# Nanobody design against a Gordonia ChrR-like cupin domain-containing protein

Target sequence: MDTSSVSTAGWDINPDGTADWVPWGEGDLARAKVLASGDDYMLVLVEARAGYRGSPHEHTSTEFSHVLSGRLRNQGIEMTSGGAYVAAIGSRHDDFEALEDATYLSVFRI

Starting nanobody, numbered sequentially along the chain: EVQLVESGGGLVQAGESLRLSCAASGSISSILLMGWYRQPPGKQREGVAAINVLGKTKYAESVKGRFAISKANAKNTVYLQMNSLRPEDTAVYYCKVATKYGSYWGQGTQVTVSS

The predicted pose of the binder on its target:
């Protein structure tokens, strides 16, 4: 491949998911890293230990999520690997718990 | 609850510099974005500069090249270096911190630039 013919203009590429971990939510049962960001969107990877509970809140942007591993309860519904949701602006998120150690992605604007 | 403490405002002459700082404390988990807004006299509040947890920065066109945003992660503190100040930069400057769960605003600090 001729490197002079490939442009990455407009791209930010994180080829191995390297990023600093930040604490996630209240307590110490979850951590997250932002894998990529653009136009105020964030792609976030969350690792949650069993017992992690998300703080109640109202969504200020459309939020997508995808479960990579483990088991969660989300608004009364259990979700496992492969599970996904979209939450509309203005919806409440007041029942989110890791029932097992779990890993999931979230995409939202901030 | 997140508390924001702003400092560094004041009265300066055109062409001079100021540095604003804003320290976040309290329930500071999940901070994803820190930044500055300003409200000029008689105008709506407008974005000035922001920096996210990856270090990506964003500036209003009117301040590019003159203002620089930076952060000190260990202190949960954001700074705005304002160089080559102009009278039109006169405004109340507000710190903003955004988390997954919502945004928090400082009380504002007055910056006045006289000609």
């Amino acid at each position: 491949m001729d490197t002079s013919s490939v442009s990455t203009a407009g791209w930010d590429i994180n080829p191995d998911g390297t990023a600093d971990w930040v604490p996630w939510g209240e307590g110490d049962l979850a951590r997250a890293k932002v894998l990529a960001s653009g136009d105020d969107y964030m792609l976030v990877l969350v690792e949650a230990r069993a017992g992690y509970r998300g703080s109640p809140h109202e969504h200020t942007s459309t939020e997508f999520s995808h479960v990579l591993s483990g088991r969660l309860r989300n608004q009364g519904i259990e979700m496992t690997s492969g599970g996904a949701y979209v939450a509309a602006i203005g919806s409440r998120h007041d029942d989110f718990e890791a029932l097992e150690d779990a890993t999931y992605l979230s995409v939202f604007r901030i | 609850e997140v508390q924001l403490v702003e400092s560094g405002g004041g009265l300066v002459q055109a062409g001079e510099s100021l540095r604003l700082s804003c320290a976040a404390s309290g329930s500071i988990s999940s901070i994803l974005l820190m930044g500055w807004y300003r409200q000029p006299p008689g105008k709506q509040r407008e974005g000035v500069a922001a920096i996210n947890v990856l270090g990506k920065t964003k500036y209003a066109e009117s301040v590019k090249g003159r203002f620089a945003i930076s952060k000190a992660n260990a202190k949960n503190t954001v700074y705005l270096q304002m160089n080559s100040l102009r009278p039109e930069d006169t405004a109340v400057y507000y710190c903003k911190v955004a988390t997954k769960y919502g945004s928090y605003w400082g009380q504002g600090t007055q910056v006045t630039v006289s000609s």

Every structure and every effect on binding described here is computed, with designs compared by an interface score and not by experiment.

## The CDR3 and CDR2 contacts

Nanobody A98 rests against target I110, which the neighbouring T99 only grazes. What happens when A98M and T99F enlarge both side chains?

The pair is predicted to be tolerated, scoring about level with the start. M98 still meets I110 and F99 still only grazes it, so the added bulk seems to find no new partner. Nanobody S29 and S30 also lose their hydrogen bonds to target G25, and S30 leaves target W24. The start remains the parent sequence, which is replaced only when a step scores above it.

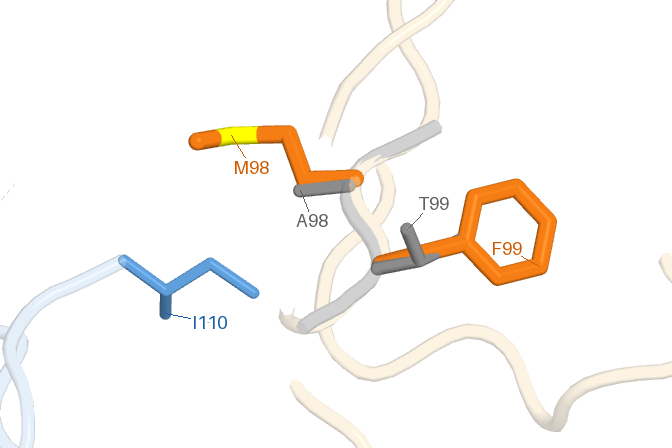
A98M and T99F beside target I110, with old side chains in gray, new ones in orange and target residues in blue. Each close-up shows one of several predicted models, with close polar atoms joined by dashes; the text goes by what most predictions agree on, which may be fewer bonds.

Nanobody K56 forms a salt bridge with target D12 and a hydrogen bond to the S37 backbone. Nanobody Y101 hydrogen-bonds to target Y52 and lies against S55 and H57. How does K56I with Y101A fare?

It scores far below the parent sequence. I56 only brushes D12 and S37, and A101 hardly reaches H57. Isoleucine cannot replace a charged amine, and alanine offers little surface, so either loss could contribute.

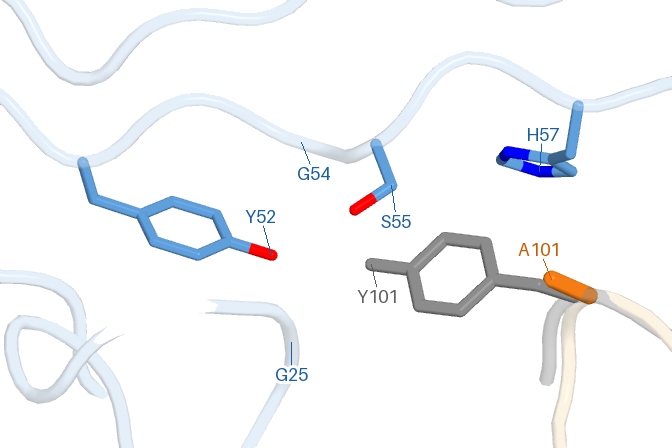
Y101A near target Y52, S55 and H57.

Nanobody L54 covers target V34 and A36, close to where K56 pairs with target D12. What follows from placing amides at both positions with L54Q and K56N?

The result is a much poorer predicted binder. It has no reliable modelled pose, so its contacts cannot be read. Giving up a hydrophobic contact and a charge pair together is a plausible cause.

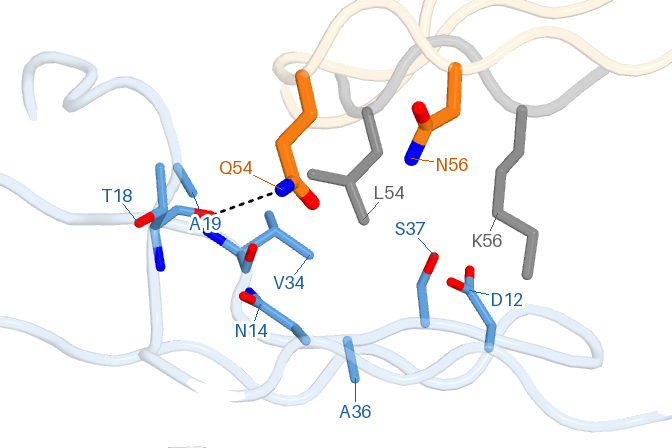
L54Q and K56N near target D12, V34, A36 and S37.

Nanobody N52 hydrogen-bonds to target S37, while A98 touches target I110. What is the effect of N52R with A98W?

This step is predicted to be severely damaging, and the complex cannot be modelled with confidence. Both replacements are much larger than the originals, so crowding is possible at either site.

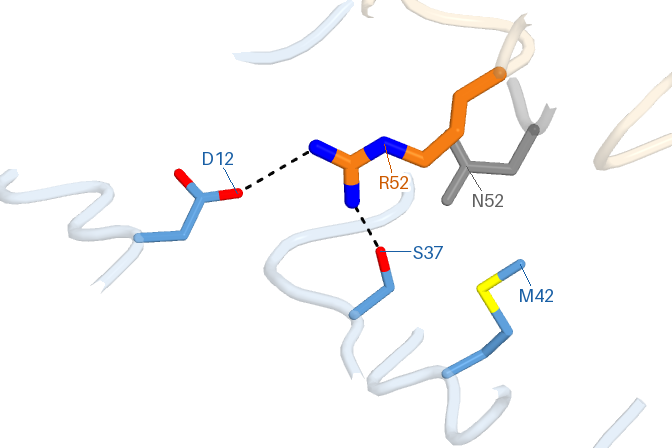
N52R with target D12, S37 and M42.

## The V34 and A36 patch and the other loop contacts

Nanobody S29 hydrogen-bonds to the target backbone at P23 and G25, and L54 sits on target V34 and A36. Where does S29P with L54S score?

It falls far below the parent sequence, with no dependable placement on the target. Proline removes a hydroxyl and constrains the loop, while serine removes most of leucine's nonpolar surface. Either could account for the drop.

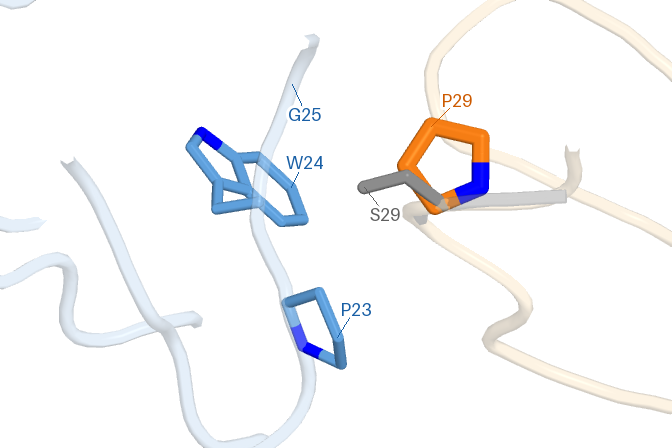
S29P beside target P23, W24 and G25.

Suppose L54S, again replacing the leucine on target V34 and A36, is paired with Y101L, replacing the tyrosine that meets target Y52, S55 and H57. How does this version compare?

It is greatly inferior to the parent sequence by the score. S54 barely reaches V34, L101 retains only H57, and nanobody K56 loses its hydrogen bond to the target S37 backbone. Two large drops sharing L54S suggest that this patch needs hydrophobic cover, although neither step isolates the mutation.

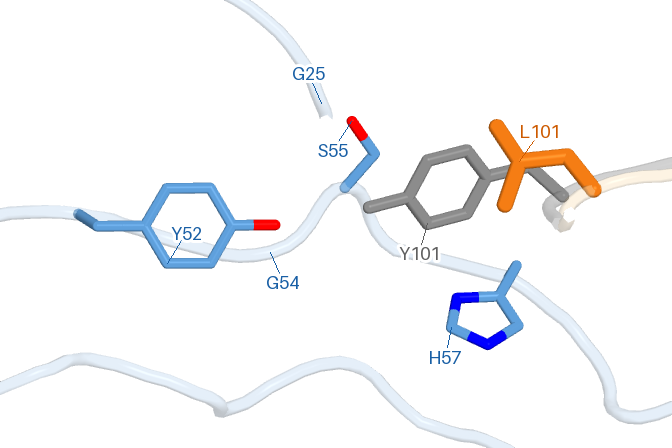
Y101L near target Y52, S55 and H57.

## CDR1 and the acidic residues D40 and D12

Nanobody S30 touches target W24 and hydrogen-bonds to the backbone of P23 and G25, whereas nanobody L33 has no lasting target contact. What do S30T and L33K do together?

They are predicted to be advantageous, and both enter the parent sequence. K33 makes a salt bridge with target D40. T30 now leans on target V22 and hydrogen-bonds to the P23 backbone, though its W24 contact is gone, as are the bonds from positions 29 and 30 to G25. The new charge pair is an appealing explanation, but threonine's added methyl group may also help.

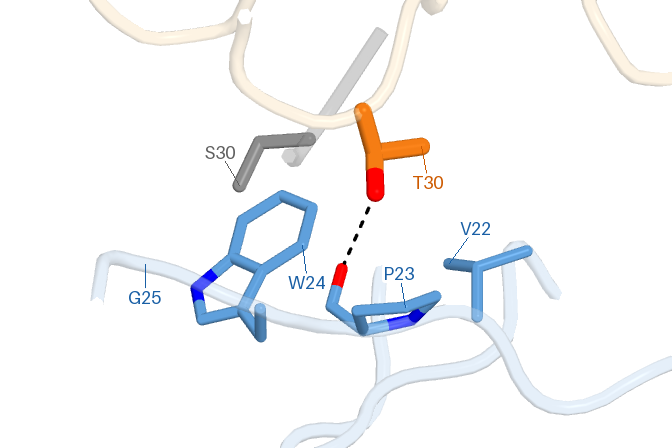
S30T beside target V22, P23, W24 and G25.

In this parent sequence, N52 bonds to target S37 and touches M42, while Y101 lies against target S55 and H57. How does N52K with Y101F turn out?

It gives a poorer predicted binder. K52 trades its old contacts for a salt bridge with target D40, F101 keeps S55 and H57 while adding target G25, and nanobody S29 regains its bond to G25. However, nanobody L54 leaves target A36, and K56 loses its bond to the target S37 backbone. Disturbing CDR2 may cost more than an extra salt bridge returns.

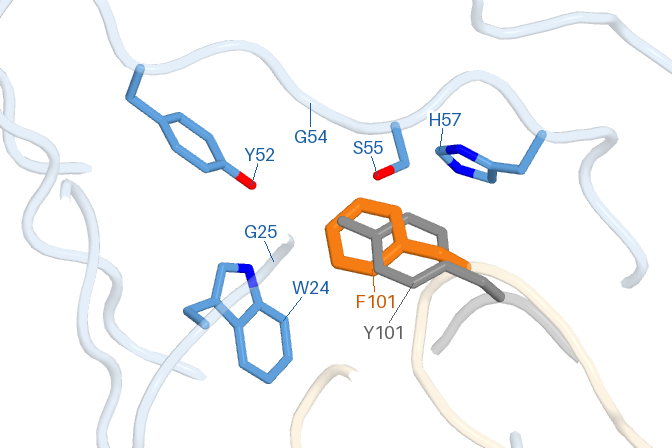
Y101F among target G25, Y52, S55 and H57.

Nanobody T30 meets target V22 and the P23 backbone, and K56 engages target D12 and S37. What is predicted for T30L with K56E?

The pair scores far below the parent sequence. E56 puts a negative charge near D12, probably turning attraction into repulsion. L30 touches target W24 in place of V22 and P23. Three other contacts also disappear: nanobody L32 with target W24, N52 with target M42, and L54 with target A36.

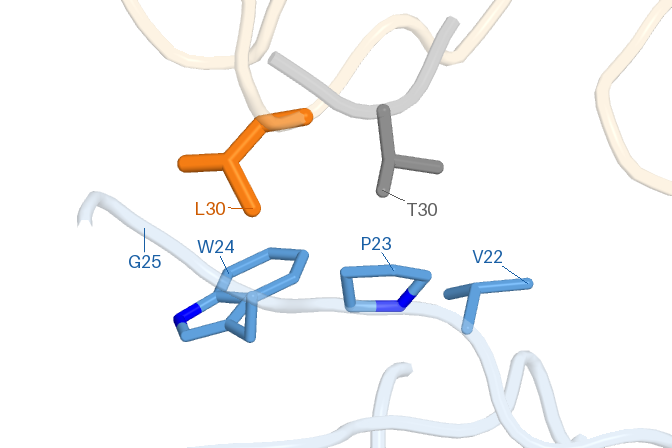
T30L beside target V22, P23, W24 and G25.

## The surface around W24, M42 and F108

Nanobody L32 nestles among target W24, F108 and I110, and N52 contacts target S37 and M42. What comes of L32Y with N52S?

The combination is predicted to be very damaging. Y32 keeps F108 and I110 and touches target V34 and M42, but not W24, while S52 has no steady partner. Nanobody K56 and K100 lose hydrogen bonds to target S37 and H57 respectively, and Y101 leaves target S55. Losses this widespread suggest that the larger ring, the missing amide or both alter how the nanobody sits.

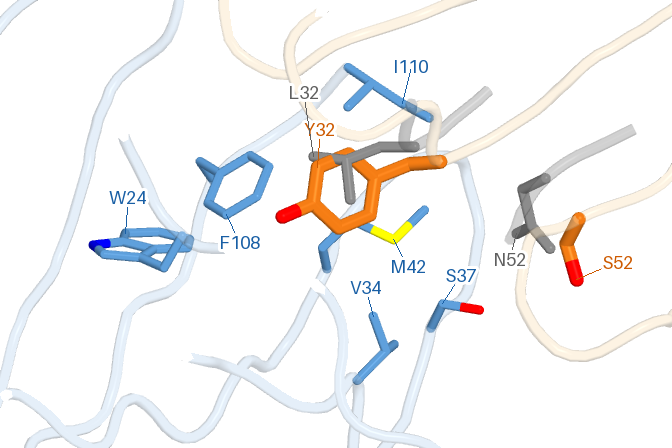
L32Y and N52S with target W24, V34, S37, M42, F108 and I110.

L32Y and L54F put aromatic rings in place of two leucines, one against target W24, F108 and I110, the other against target V34 and A36. How does the score respond?

The design is far inferior to the parent sequence, and no trustworthy pose emerges. Both new residues can make hydrophobic contacts, so the difficulty may be fitting large, flat rings where branched side chains sat.

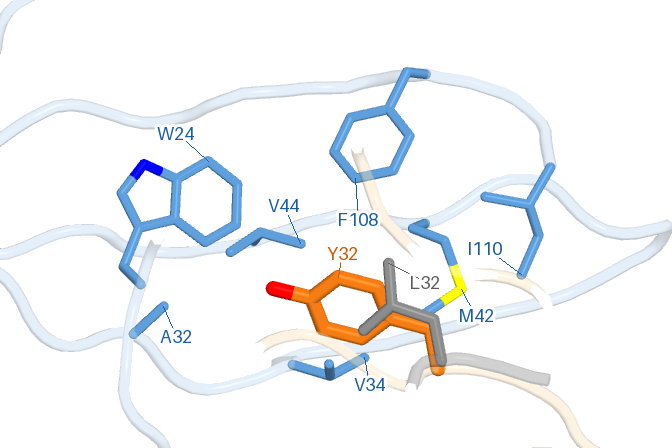
L32Y among target W24, V34, M42, F108 and I110.

Nanobody T30 contacts target V22 and P23, and Y101 contacts target S55 and H57. What happens with T30N and Y101Q?

This step scores below the parent sequence. N30 makes a backbone-to-backbone hydrogen bond with P23 and touches target W24, but gives up V22. Q101 only skims S55 and H57, while nanobody S29 gains contact with P23. Reduced nonpolar packing at either mutated site could explain the decline.

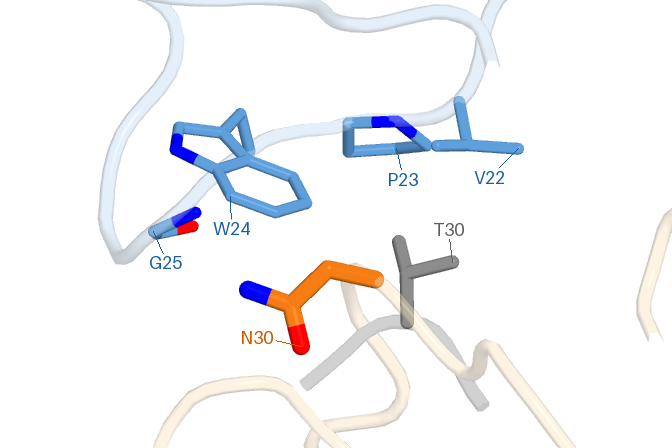
T30N beside target V22, P23, W24 and G25.

## Around V34, E63 and I110

Nanobody V53 rests on target V34, and G102 makes no persistent target contact. How does V53I with G102D compare with the parent sequence?

It is a better predicted binder, so both mutations are carried forward. I53 still rests on V34, and D102 has no steady partner on the target. Isoleucine may fill the space more snugly, but the contacts do not explain the gain or show which mutation supplies it.

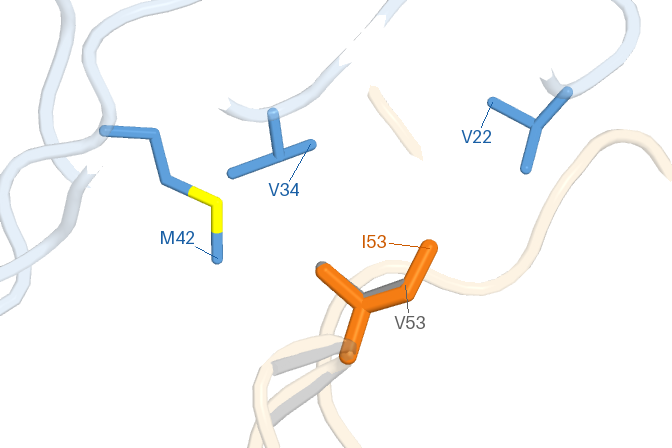
V53I with target V22, V34 and M42.

Nanobody N52 meets target S37 and M42. Nanobody K100 lies along target W24 and F108 and forms a salt bridge with E63. What is the effect of N52D with K100R?

The score is essentially unchanged, and the parent sequence is kept. Both new residues reproduce the old contacts, although nanobody Y101 slips off target S55. Aspartate preserves asparagine's size and ability to accept a hydrogen bond, and arginine preserves a long, positive side chain, which probably explains the tolerance.

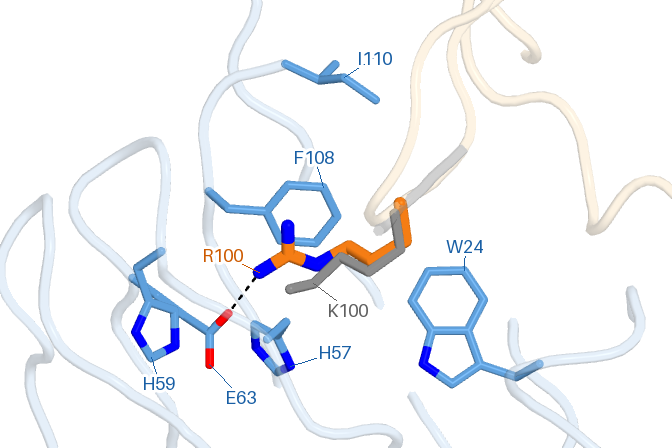
K100R near target W24, H57, E63 and F108.

What if K100R, at the lysine touching target W24, F108 and E63, comes with A98T, at the alanine touching target I110?

This pair is predicted to be tolerated, with no gain to carry forward. T98 stays on I110, and R100 keeps both aromatic contacts and the salt bridge. Either positive residue appears to suit position 100.

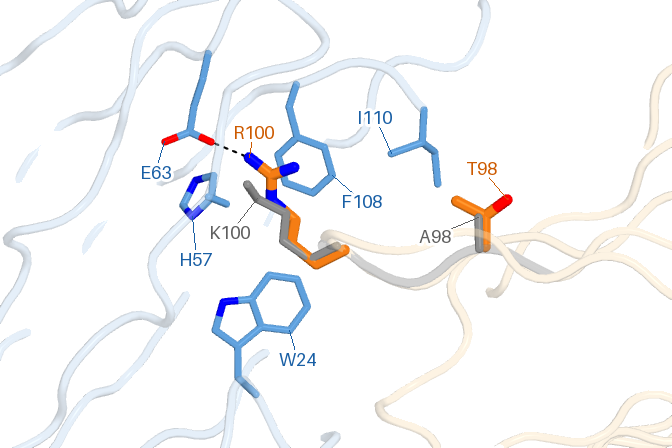
K100R and A98T with target W24, E63, F108 and I110.

Nanobody A98 touches target I110, and Y101 lies against target S55 and H57. Where do A98I and Y101I leave the design?

It scores about level with the parent sequence, which stays in place. I98 contacts I110, and I101 holds H57 but not S55. An aromatic ring at 101 therefore seems dispensable, at least alongside I98, and the earlier drops involving this position may owe much to the accompanying mutations.

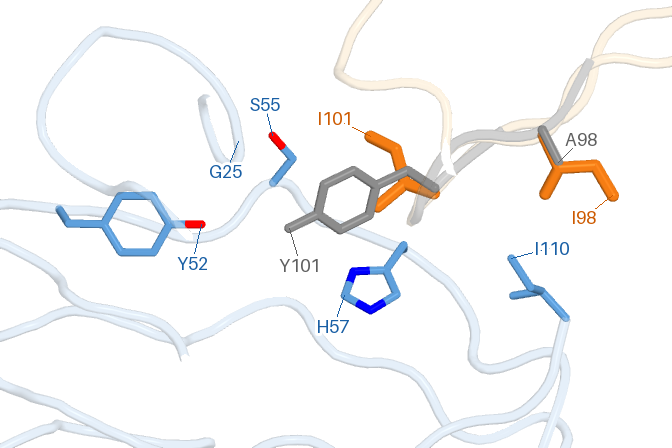
Y101I and A98I near target S55, H57 and I110.

Nanobody T30 touches target V22 and bonds to the P23 backbone. In the current parent sequence, K33 pairs with target D40, lies against I110 and hydrogen-bonds to its backbone. What results from T30E with K33F?

The variant is inferior by the score and is set aside. E30 and F33 keep the packing against V22 and I110 respectively, but the salt bridge and both hydrogen bonds vanish. Packing alone apparently does not replace these polar links.

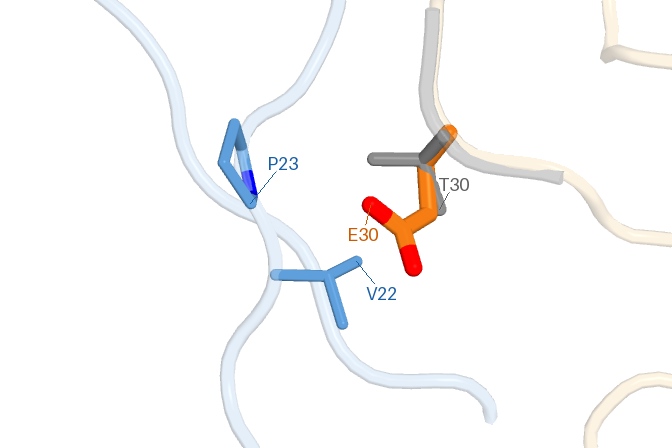
T30E beside target V22 and P23.

## The whole interface

The best design carries S30T, L33K, V53I and G102D. It scores above the start, and its interface is predicted with moderate confidence.

Final sequence: EVQLVESGGGLVQAGESLRLSCAASGSISTILKMGWYRQPPGKQREGVAAINILGKTKYAESVKGRFAISKANAKNTVYLQMNSLRPEDTAVYYCKVATKYDSYWGQGTQVTVSS

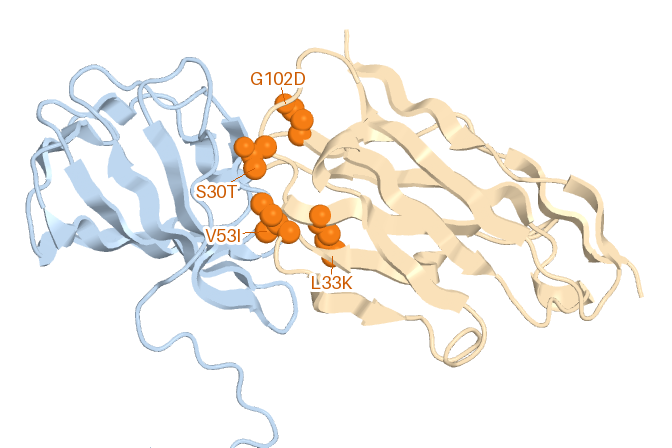
The final complex, with the target in pale blue, the nanobody in pale orange and the side chains changed by S30T, L33K, V53I and G102D as orange spheres.

Because mutations always came in pairs, preferences at single positions are inferences. The predictions favor branched hydrophobic side chains on the target's nonpolar surface: nanobody L32 against W24, M42, F108 and I110, nanobody I53 against V34, and nanobody L54 against V34 and A36.

They also favor positive residues facing the target's acids. Nanobody K33 and the unvaried K58 pair with target D40, K56 with target D12, and lysine or arginine at 100 with target E63. Compact polar residues complete the fit, with threonine at 30 meeting target V22 and P23, and asparagine or aspartate at 52 meeting target S37 and M42.

Nanobody position 98 is more permissive, accepting alanine, methionine, threonine or isoleucine against target I110, and either tyrosine or isoleucine at 101 can cover target H57. The predictions argue against tyrosine at 32, polar or aromatic replacements at 54, long positive side chains or serine at 52, and giving up the threonine at 30 or the positive charge at 33 or 56.